# Side-chain swaps in a minibinder against a TM1367-like cyclophilin domain

The site on this archaeal cyclophilin TM1367-like domain-containing protein mixes aromatic rings and small nonpolar side chains with charged groups, mostly acidic. A binder must cover the greasy surface without stranding polar groups away from water. Here a 63-residue minibinder was edited step by step, each variant being compared with the best so far, the working design. All structures and effects on binding were computed, and none was measured.

Target sequence: MTKKIKIIIKSAKIELNAELYDTETAKKVWEILPFTSSINTWGQEIYYDIPLSPKLSLEPDARANMEVGEIGYWDVGNCMCVFWGKTPASSGDKPVAASPVNVFGKVLDDATVLDAVSGGQEIIVEKNE

Starting binder: QRKPKGEIKLTDDEIEEALEVYRETGDFYATLKYAAERFYGEDYSADDAIRVADQLKAALAAQ

Computed backbone of the complex, before any changes:
């Protein structure tokens, strides 16, 4: 059964459906849902603290080269990330994380709606069961 | 010395210290973790780490 989540930024009128991959990171994040946090932006990436303790280690398949809509866990910052385009680390049009992340899901809807967000906005992540 | 919370700029000496770690390891991920912990403490924030990453990448691009 594929785990589904909803990512909500009410102030930007955004609700995104996403699915989680079958990874240890996804399993741990699923266990702490729902949560609220406050987003930060880094180019066309949002990142936000999550109530995960202890921090997870990088998985063997962690990577910095992302695809539009992918969801990662950045162990350096103990945060969840959503990528939808160029970041300051990108050399081309594709998303690049600051350093490798555990990739554990993807947005199913059009992620470029995230262009409308600003730092400090509230984000809600919840199970979509 | 640890930086005060909220301090966003690394000094030239701090950047050079981190770049030496990068030259020795060839590993930006290891360098970033080293620098974030070294300059902001084990309890550094994600914002601290991003600011370190931005500054180190800029310094590397300038060489």
């Amino acid at each position: 059964m594929t785990k589904k989540i909803k990512i909500i930024i009410k102030s930007a009128k955004i609700e995104l459906n996403a699915e989680l991959y079958d990874t240890e990171t996804a399993k741990k994040v699923w266990e702490i849902l729902p949560f609220t946090s406050s987003i930060n932006t880094w180019g066309q990436e949002i990142y936000y603290d999550i109530p995960l303790s202890p921090k997870l280690s990088l998985e063997p398949d962690a990577r910095a080269n992302m695809e539009v809509g992918e969801i990662g866990y950045w162990d350096v910052g103990n945060c969840m990330c959503v990528f939808w385009g160029k970041t300051p680390a990108s050399s081309g049009d594709k998303p690049v994380a600051a350093s490798p992340v555990n990739v554990f899901g993807k947005v199913l809807d059009d992620a470029t709606v995230l262009d409308a967000v600003s730092g400090g906005q509230e984000i809600i992540v919840e199970k979509n069961e | 010395q640890r930086k005060p919370k909220g301090e966003i700029k690394l000094t030239d000496d701090e950047i050079e210290e981190a770049l030496e770690v990068y030259r020795e390891t060839g590993d930006f991920y290891a360098t970033l973790k080293y620098a974030a912990e070294r300059f902001y403490g084990e309890d550094y924030s994600a914002d601290d780490a991003i600011r370190v990453a931005d500054q180190l990448k800029a310094a590397l691009a300038a060489q």

## Step 1: I50R

The first swap replaced I50, on the binder's third helix, which rested against the target's aromatic strand residues W42, Y47 and W74. The calculation disfavored arginine. It found no reliable binding mode, so perhaps the charged group could not be accommodated in this version of the interface.

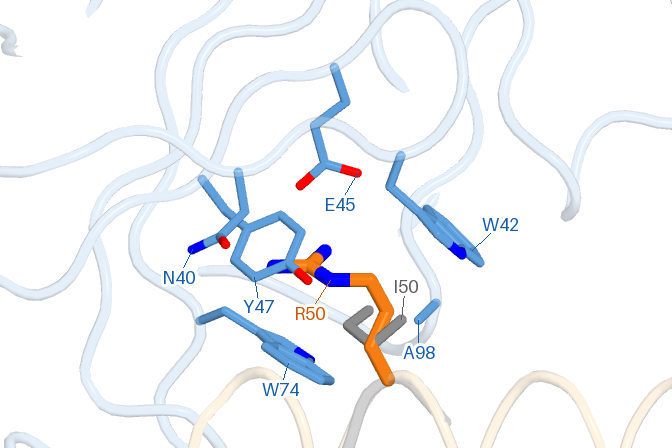
I50R overlaid on the earlier pose, with the old side chain gray, the new one orange, and target residues including W42, Y47 and W74 blue. Here and below, any dashes link polar atoms that lie close in one sampled model; the description keeps to bonds found in a majority of the models.

## Step 2: Y44D

The binder's loop residue Y44 lay against target V76 and hydrogen-bonded to its backbone. Aspartate was expected to hurt, and the complex became uncertain. A short carboxylate probably could not replace the ring's cover of the valine.

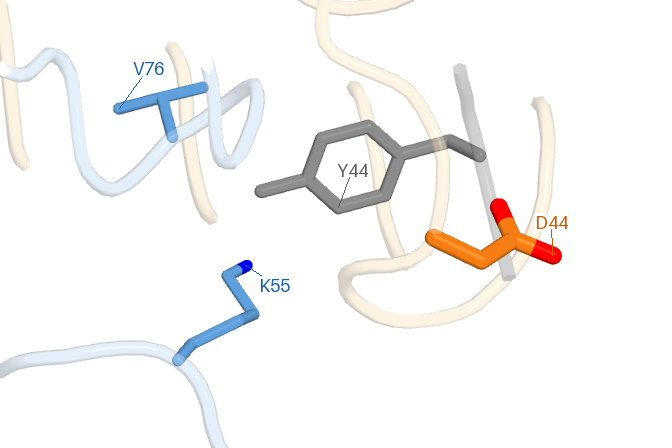
Y44D overlaid on the earlier pose, beside target K55 and V76.

## Step 3: I50F

Phenylalanine next took the place of I50 among the target's aromatics. This swap was disfavored, with no dependable pose. Rings often pack well together, but a rigid one may have been the wrong shape here.

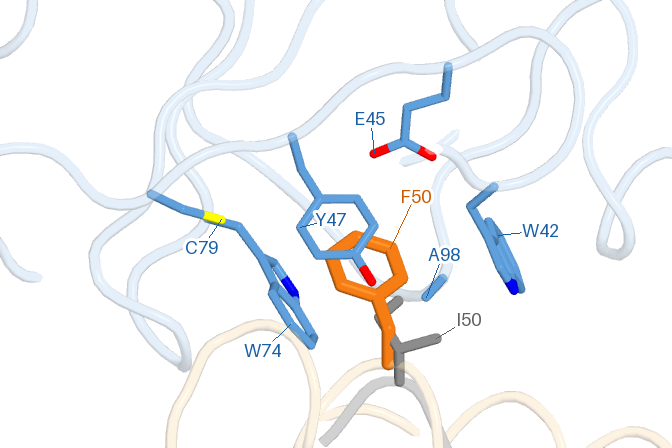
I50F with target W42, Y47 and W74.

## Step 4: L32A and I50R

Binder L32, on the second helix, touched target V76. It was cut back to alanine while arginine again replaced I50 at the aromatic patch. The pair was expected to hurt and could not be placed reliably. Since I50R had already been disfavored alone, this said little about L32A.

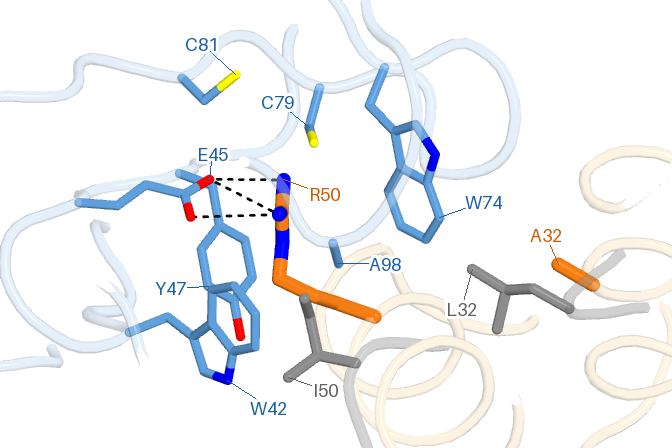
I50R and L32A, with target residues including W42, Y47 and W74.

## Step 5: F28R

F28, also on the binder's second helix, only grazed target A98. The calculation disfavored arginine and left the pose unsettled. So faint a contact does not explain the result, though the ring may have supported the binder's own fold.

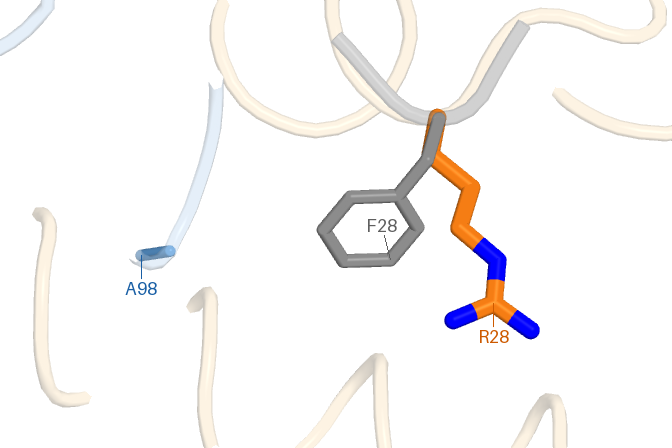
F28R near target A98.

## Step 6: Y44E

Glutamate offered a longer acid in place of Y44, the binder's contact with the side chain and backbone of target V76. It too was expected to hurt, yielding no trustworthy complex. Negative charge seemed ill suited to this spot, perhaps because target D75 lay nearby.

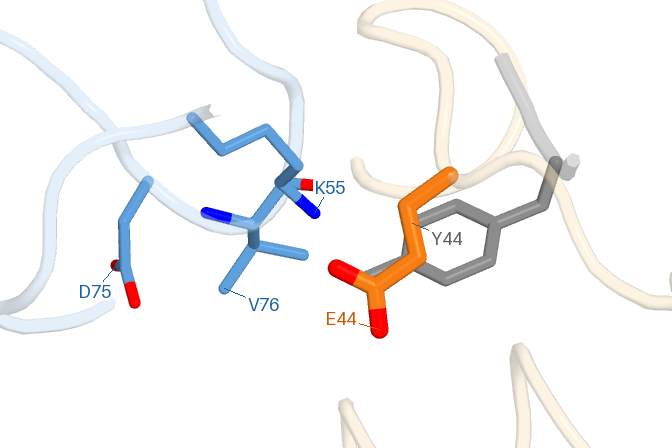
Y44E overlaid on the earlier pose, with target K55, D75 and V76.

## Step 7: A46L and D54Y

Two residues of the binder's third helix were enlarged: A46, which sat against target Y47 and G77, and D54, which touched and hydrogen-bonded to target W42. The combination was disfavored, and its placement was unclear. Crowding was a plausible cause, but neither swap was tested alone.

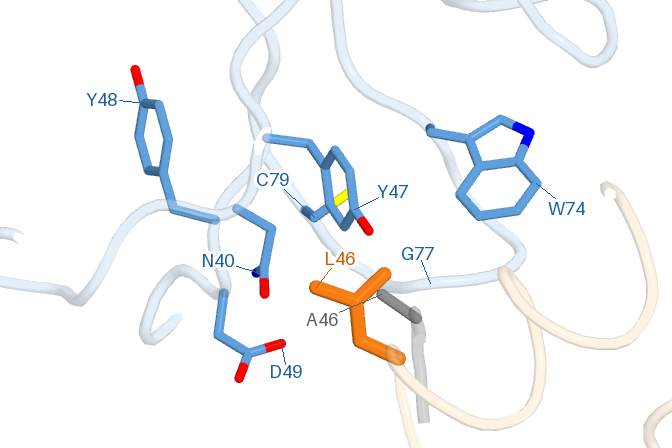
A46L with target residues including Y47, D49 and G77.

## Step 8: I50V

Valine shortened binder I50 by one carbon where it met target W42, Y47 and W74. The calculation was essentially indifferent. Valine reached the same rings, suggesting that the extra carbon contributed little. The starting binder remained the working design.

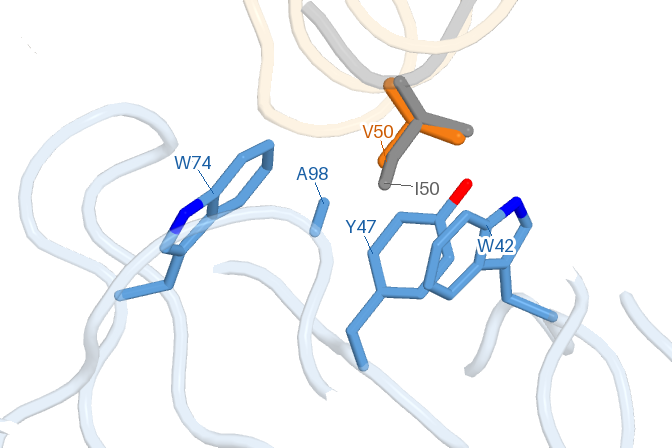
I50V with target W42, Y47, W74 and A98.

## Step 9: L32R and A53V

Arginine replaced binder L32 against target V76, and valine replaced binder A53, which scarcely reached target A98. Together they were expected to hurt, and no convincing pose emerged. Either charge beside the target's valine or added bulk at position 53 could have been responsible.

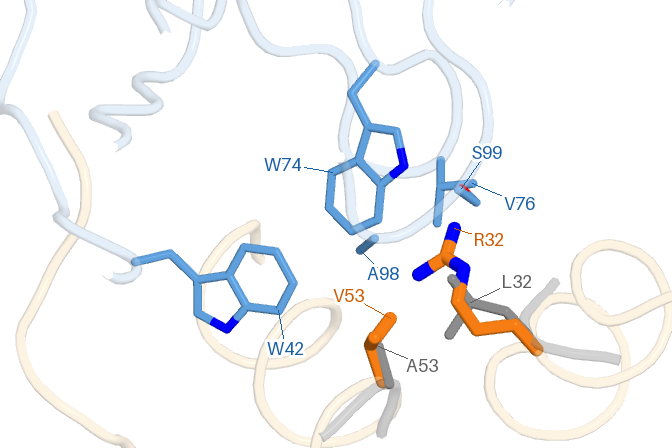
L32R and A53V overlaid on the earlier pose, with target W74, V76 and A98 among the residues drawn.

## Step 10: I50M

Unbranched methionine was then tried for I50, against target W42, Y47 and W74. The calculation favored it. M50 kept those rings and also reached target A98, probably because a flexible chain could follow the surface better. Elsewhere, binder L32 met target W74, binder Y44 hydrogen-bonded to target K55, and the backbone of binder A46 bonded to target D49. I50M entered the working design.

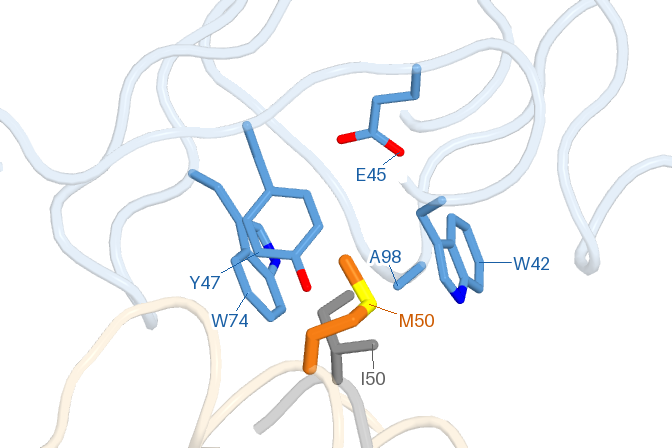
I50M with target W42, E45, Y47, W74 and A98.

## Step 11: D54L

Binder D54, which had begun with a hydrogen bond to target W42, became leucine. In this methionine-bearing design the swap was disfavored, leaving no credible pose. The polar contact may still have been helping to position the helix.

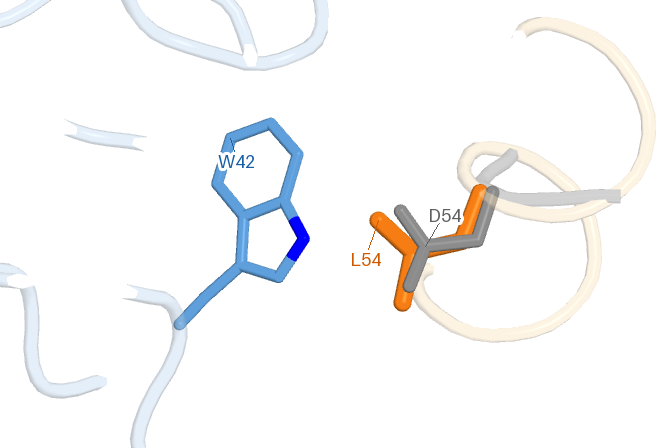
D54L beside target W42.

## Step 12: Y29F

Y29, on the binder's second helix, lay against target L58, D75 and V76 and hydrogen-bonded to D75. Phenylalanine was expected to hurt badly, and the model lost any clear binding mode. Only the hydroxyl had been removed, which pointed to its bond with D75 as an anchor.

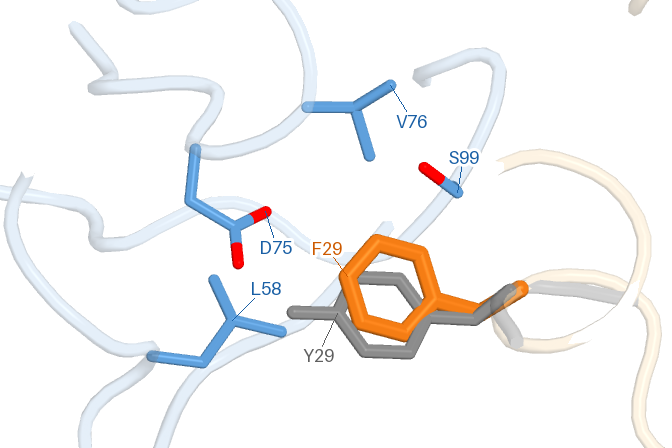
Y29F with target L58, D75, V76 and S99.

## Step 13: L32I

Binder L32, now touching target W74 as well as V76, was swapped for its isomer isoleucine. The calculation strongly disfavored this and could not settle on a complex. With size unchanged, the likely cause was branching next to the backbone, which alters packing and suits helices less well.

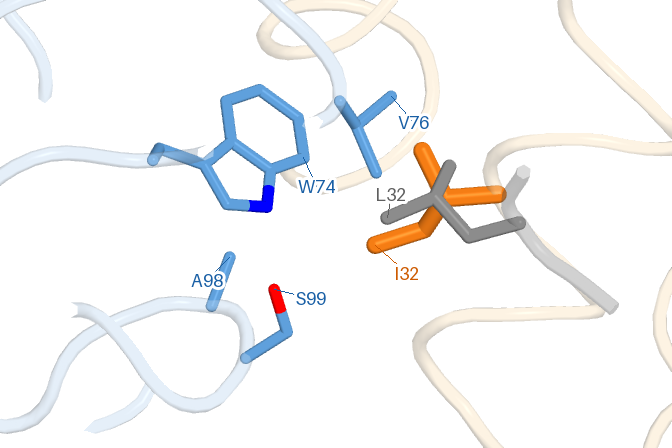
L32I with target W74, V76, A98 and S99.

## Step 14: Y44M and M50R

Methionine replaced binder Y44, which hydrogen-bonded to target K55 and the V76 backbone and covered that valine. Arginine simultaneously replaced binder M50, which touched the aromatic patch and target A98. The pair was strongly favored and joined the working design.

M44 only brushed target V76 and G77, while R50 lay against W42, Y47 and W74, where a flat guanidinium group could make cation–π interactions. Binder K33 left target V76 for a salt bridge with D75, although this brought it near the like-charged K55. Binder A49 gained contact with target V76, binder A46 lost target G77, and binder D47 lost its hydrogen bond to target Y47.

Arginine had been disfavored while Y44 was present, so removing the tyrosine may have let the binder settle into a position that suited it. Y44M was never tested alone, however, and the gain belonged to the pair.

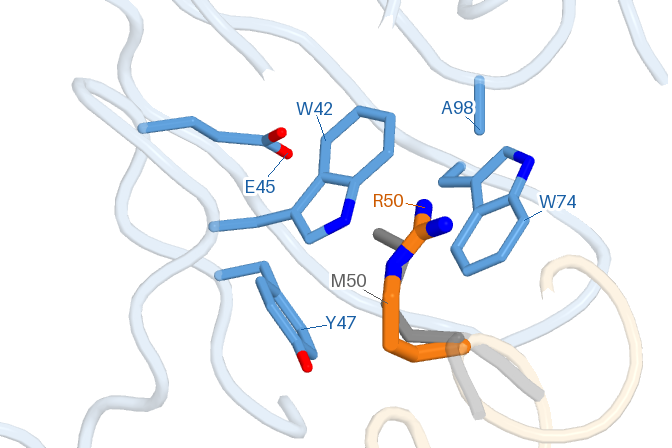
M50R with target W42, E45, Y47, W74 and A98.

## Step 15: R50K

Lysine preserved the charge of binder R50 beside target W42, Y47 and W74. It was expected to hurt severely, and no reliable pose was found. Charge alone was apparently insufficient, as lysine lacks arginine's reach and flat stacking face.

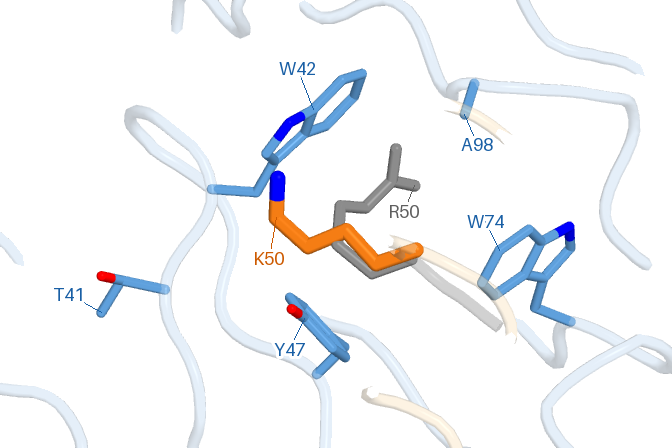
R50K overlaid on the earlier pose, with target residues including W42, Y47 and W74.

## Step 16: D54L

Leucine was tried again at binder D54, which by now made only marginal contact with target W42. This time the calculation favored it, and it was kept. L54 packed against the tryptophan, binder R50 reached target A98, and binder K57 hydrogen-bonded to the A98 backbone. Target S99 exchanged binder Y29 for F28 as a neighbor. With the aspartate's hydrogen bond already gone, leucine probably added nonpolar contact at little cost.

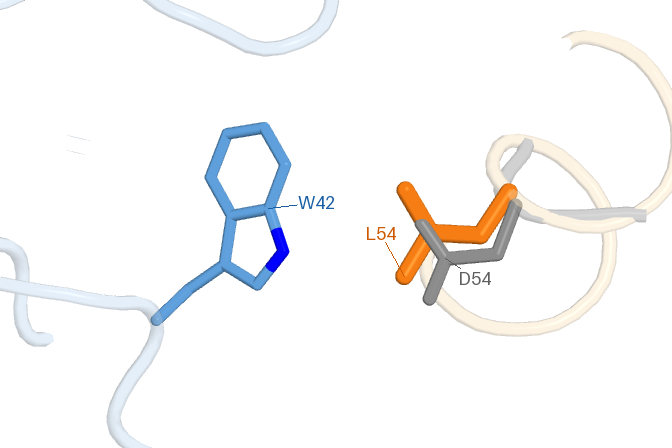
D54L next to target W42.

## Step 17: M44H

Histidine replaced binder M44, which lay just within reach of target G77. The swap was strongly disfavored. H44 restored a hydrogen bond to the target's V76 backbone, and older contacts returned: binder L32, A46 and D47 met target W74, G77 and Y47, respectively. Binder K33 moved away from target K55 but lost its salt bridge to D75, and binder F28 left target S99. A hydrogen-bonding ring seemed to pull the binder back toward its earlier, less favorable arrangement.

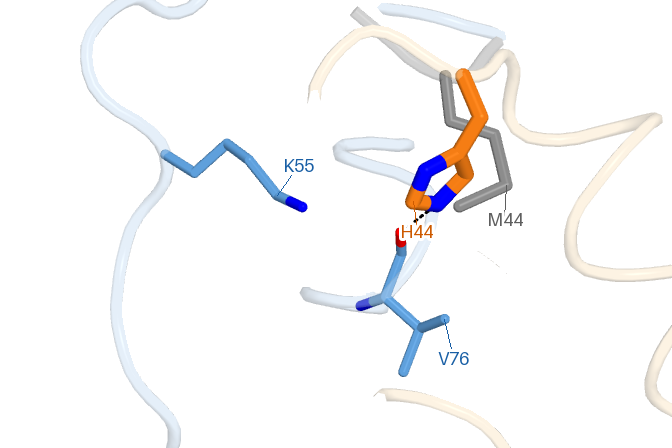
M44H with target K55 and V76.

## Step 18: E42D

The binder's loop residue E42, in slight contact with target K55, was shortened to aspartate. This was expected to help, and the swap was retained. D42 formed a salt bridge and a backbone hydrogen bond with K55, while binder A46 gained a backbone-to-backbone bond with target G77. The shorter acid probably let the loop sit closer.

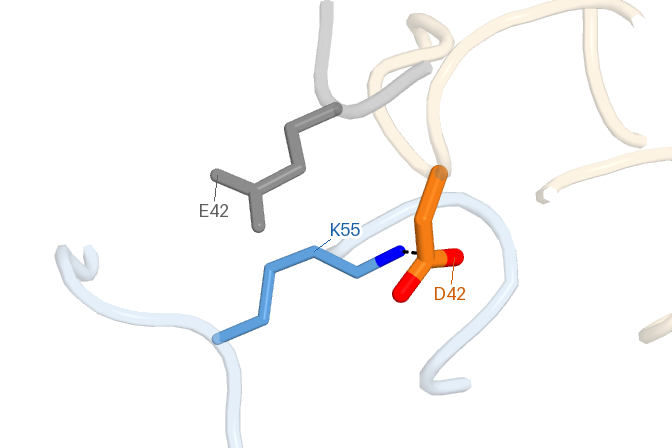
E42D beside target K55.

## The resulting design

The best design carried E42D, Y44M, I50R and D54L. The calculation favored it by a wide margin over the start and modelled its interface with confidence, including a salt bridge from binder R50 to target E45.

Final binder: QRKPKGEIKLTDDEIEEALEVYRETGDFYATLKYAAERFYGDDMSADDARRVALQLKAALAAQ

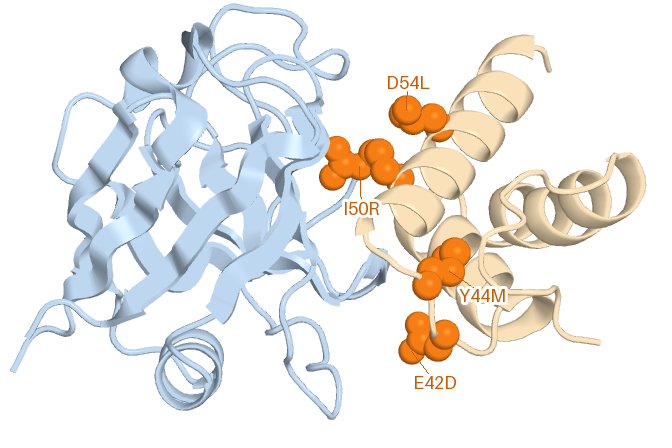
The final complex, with the target pale blue, the binder pale orange and the changed side chains as orange spheres.

## What this target wants from a binder

The predictions favor arginine at binder position 50, lying against target W42, Y47 and W74 and paired with E45, provided methionine accompanies it at 44. In that setting they also favor leucine at 54 against target W42, and aspartate at 42 facing target K55. On the second helix, they favor keeping Y29 with its hydroxyl bonded to target D75, and L32 against target V76. Binder K33, A46, A49 and K57 complete much of the modelled interface, although none was swapped alone.

The predictions argue against acids or histidine at binder position 44, phenylalanine or lysine at 50, phenylalanine at 29, isoleucine at 32 and arginine at 28. These preferences depend on context: arginine at 50 and leucine at 54 were both disfavored until other parts of the interface had changed.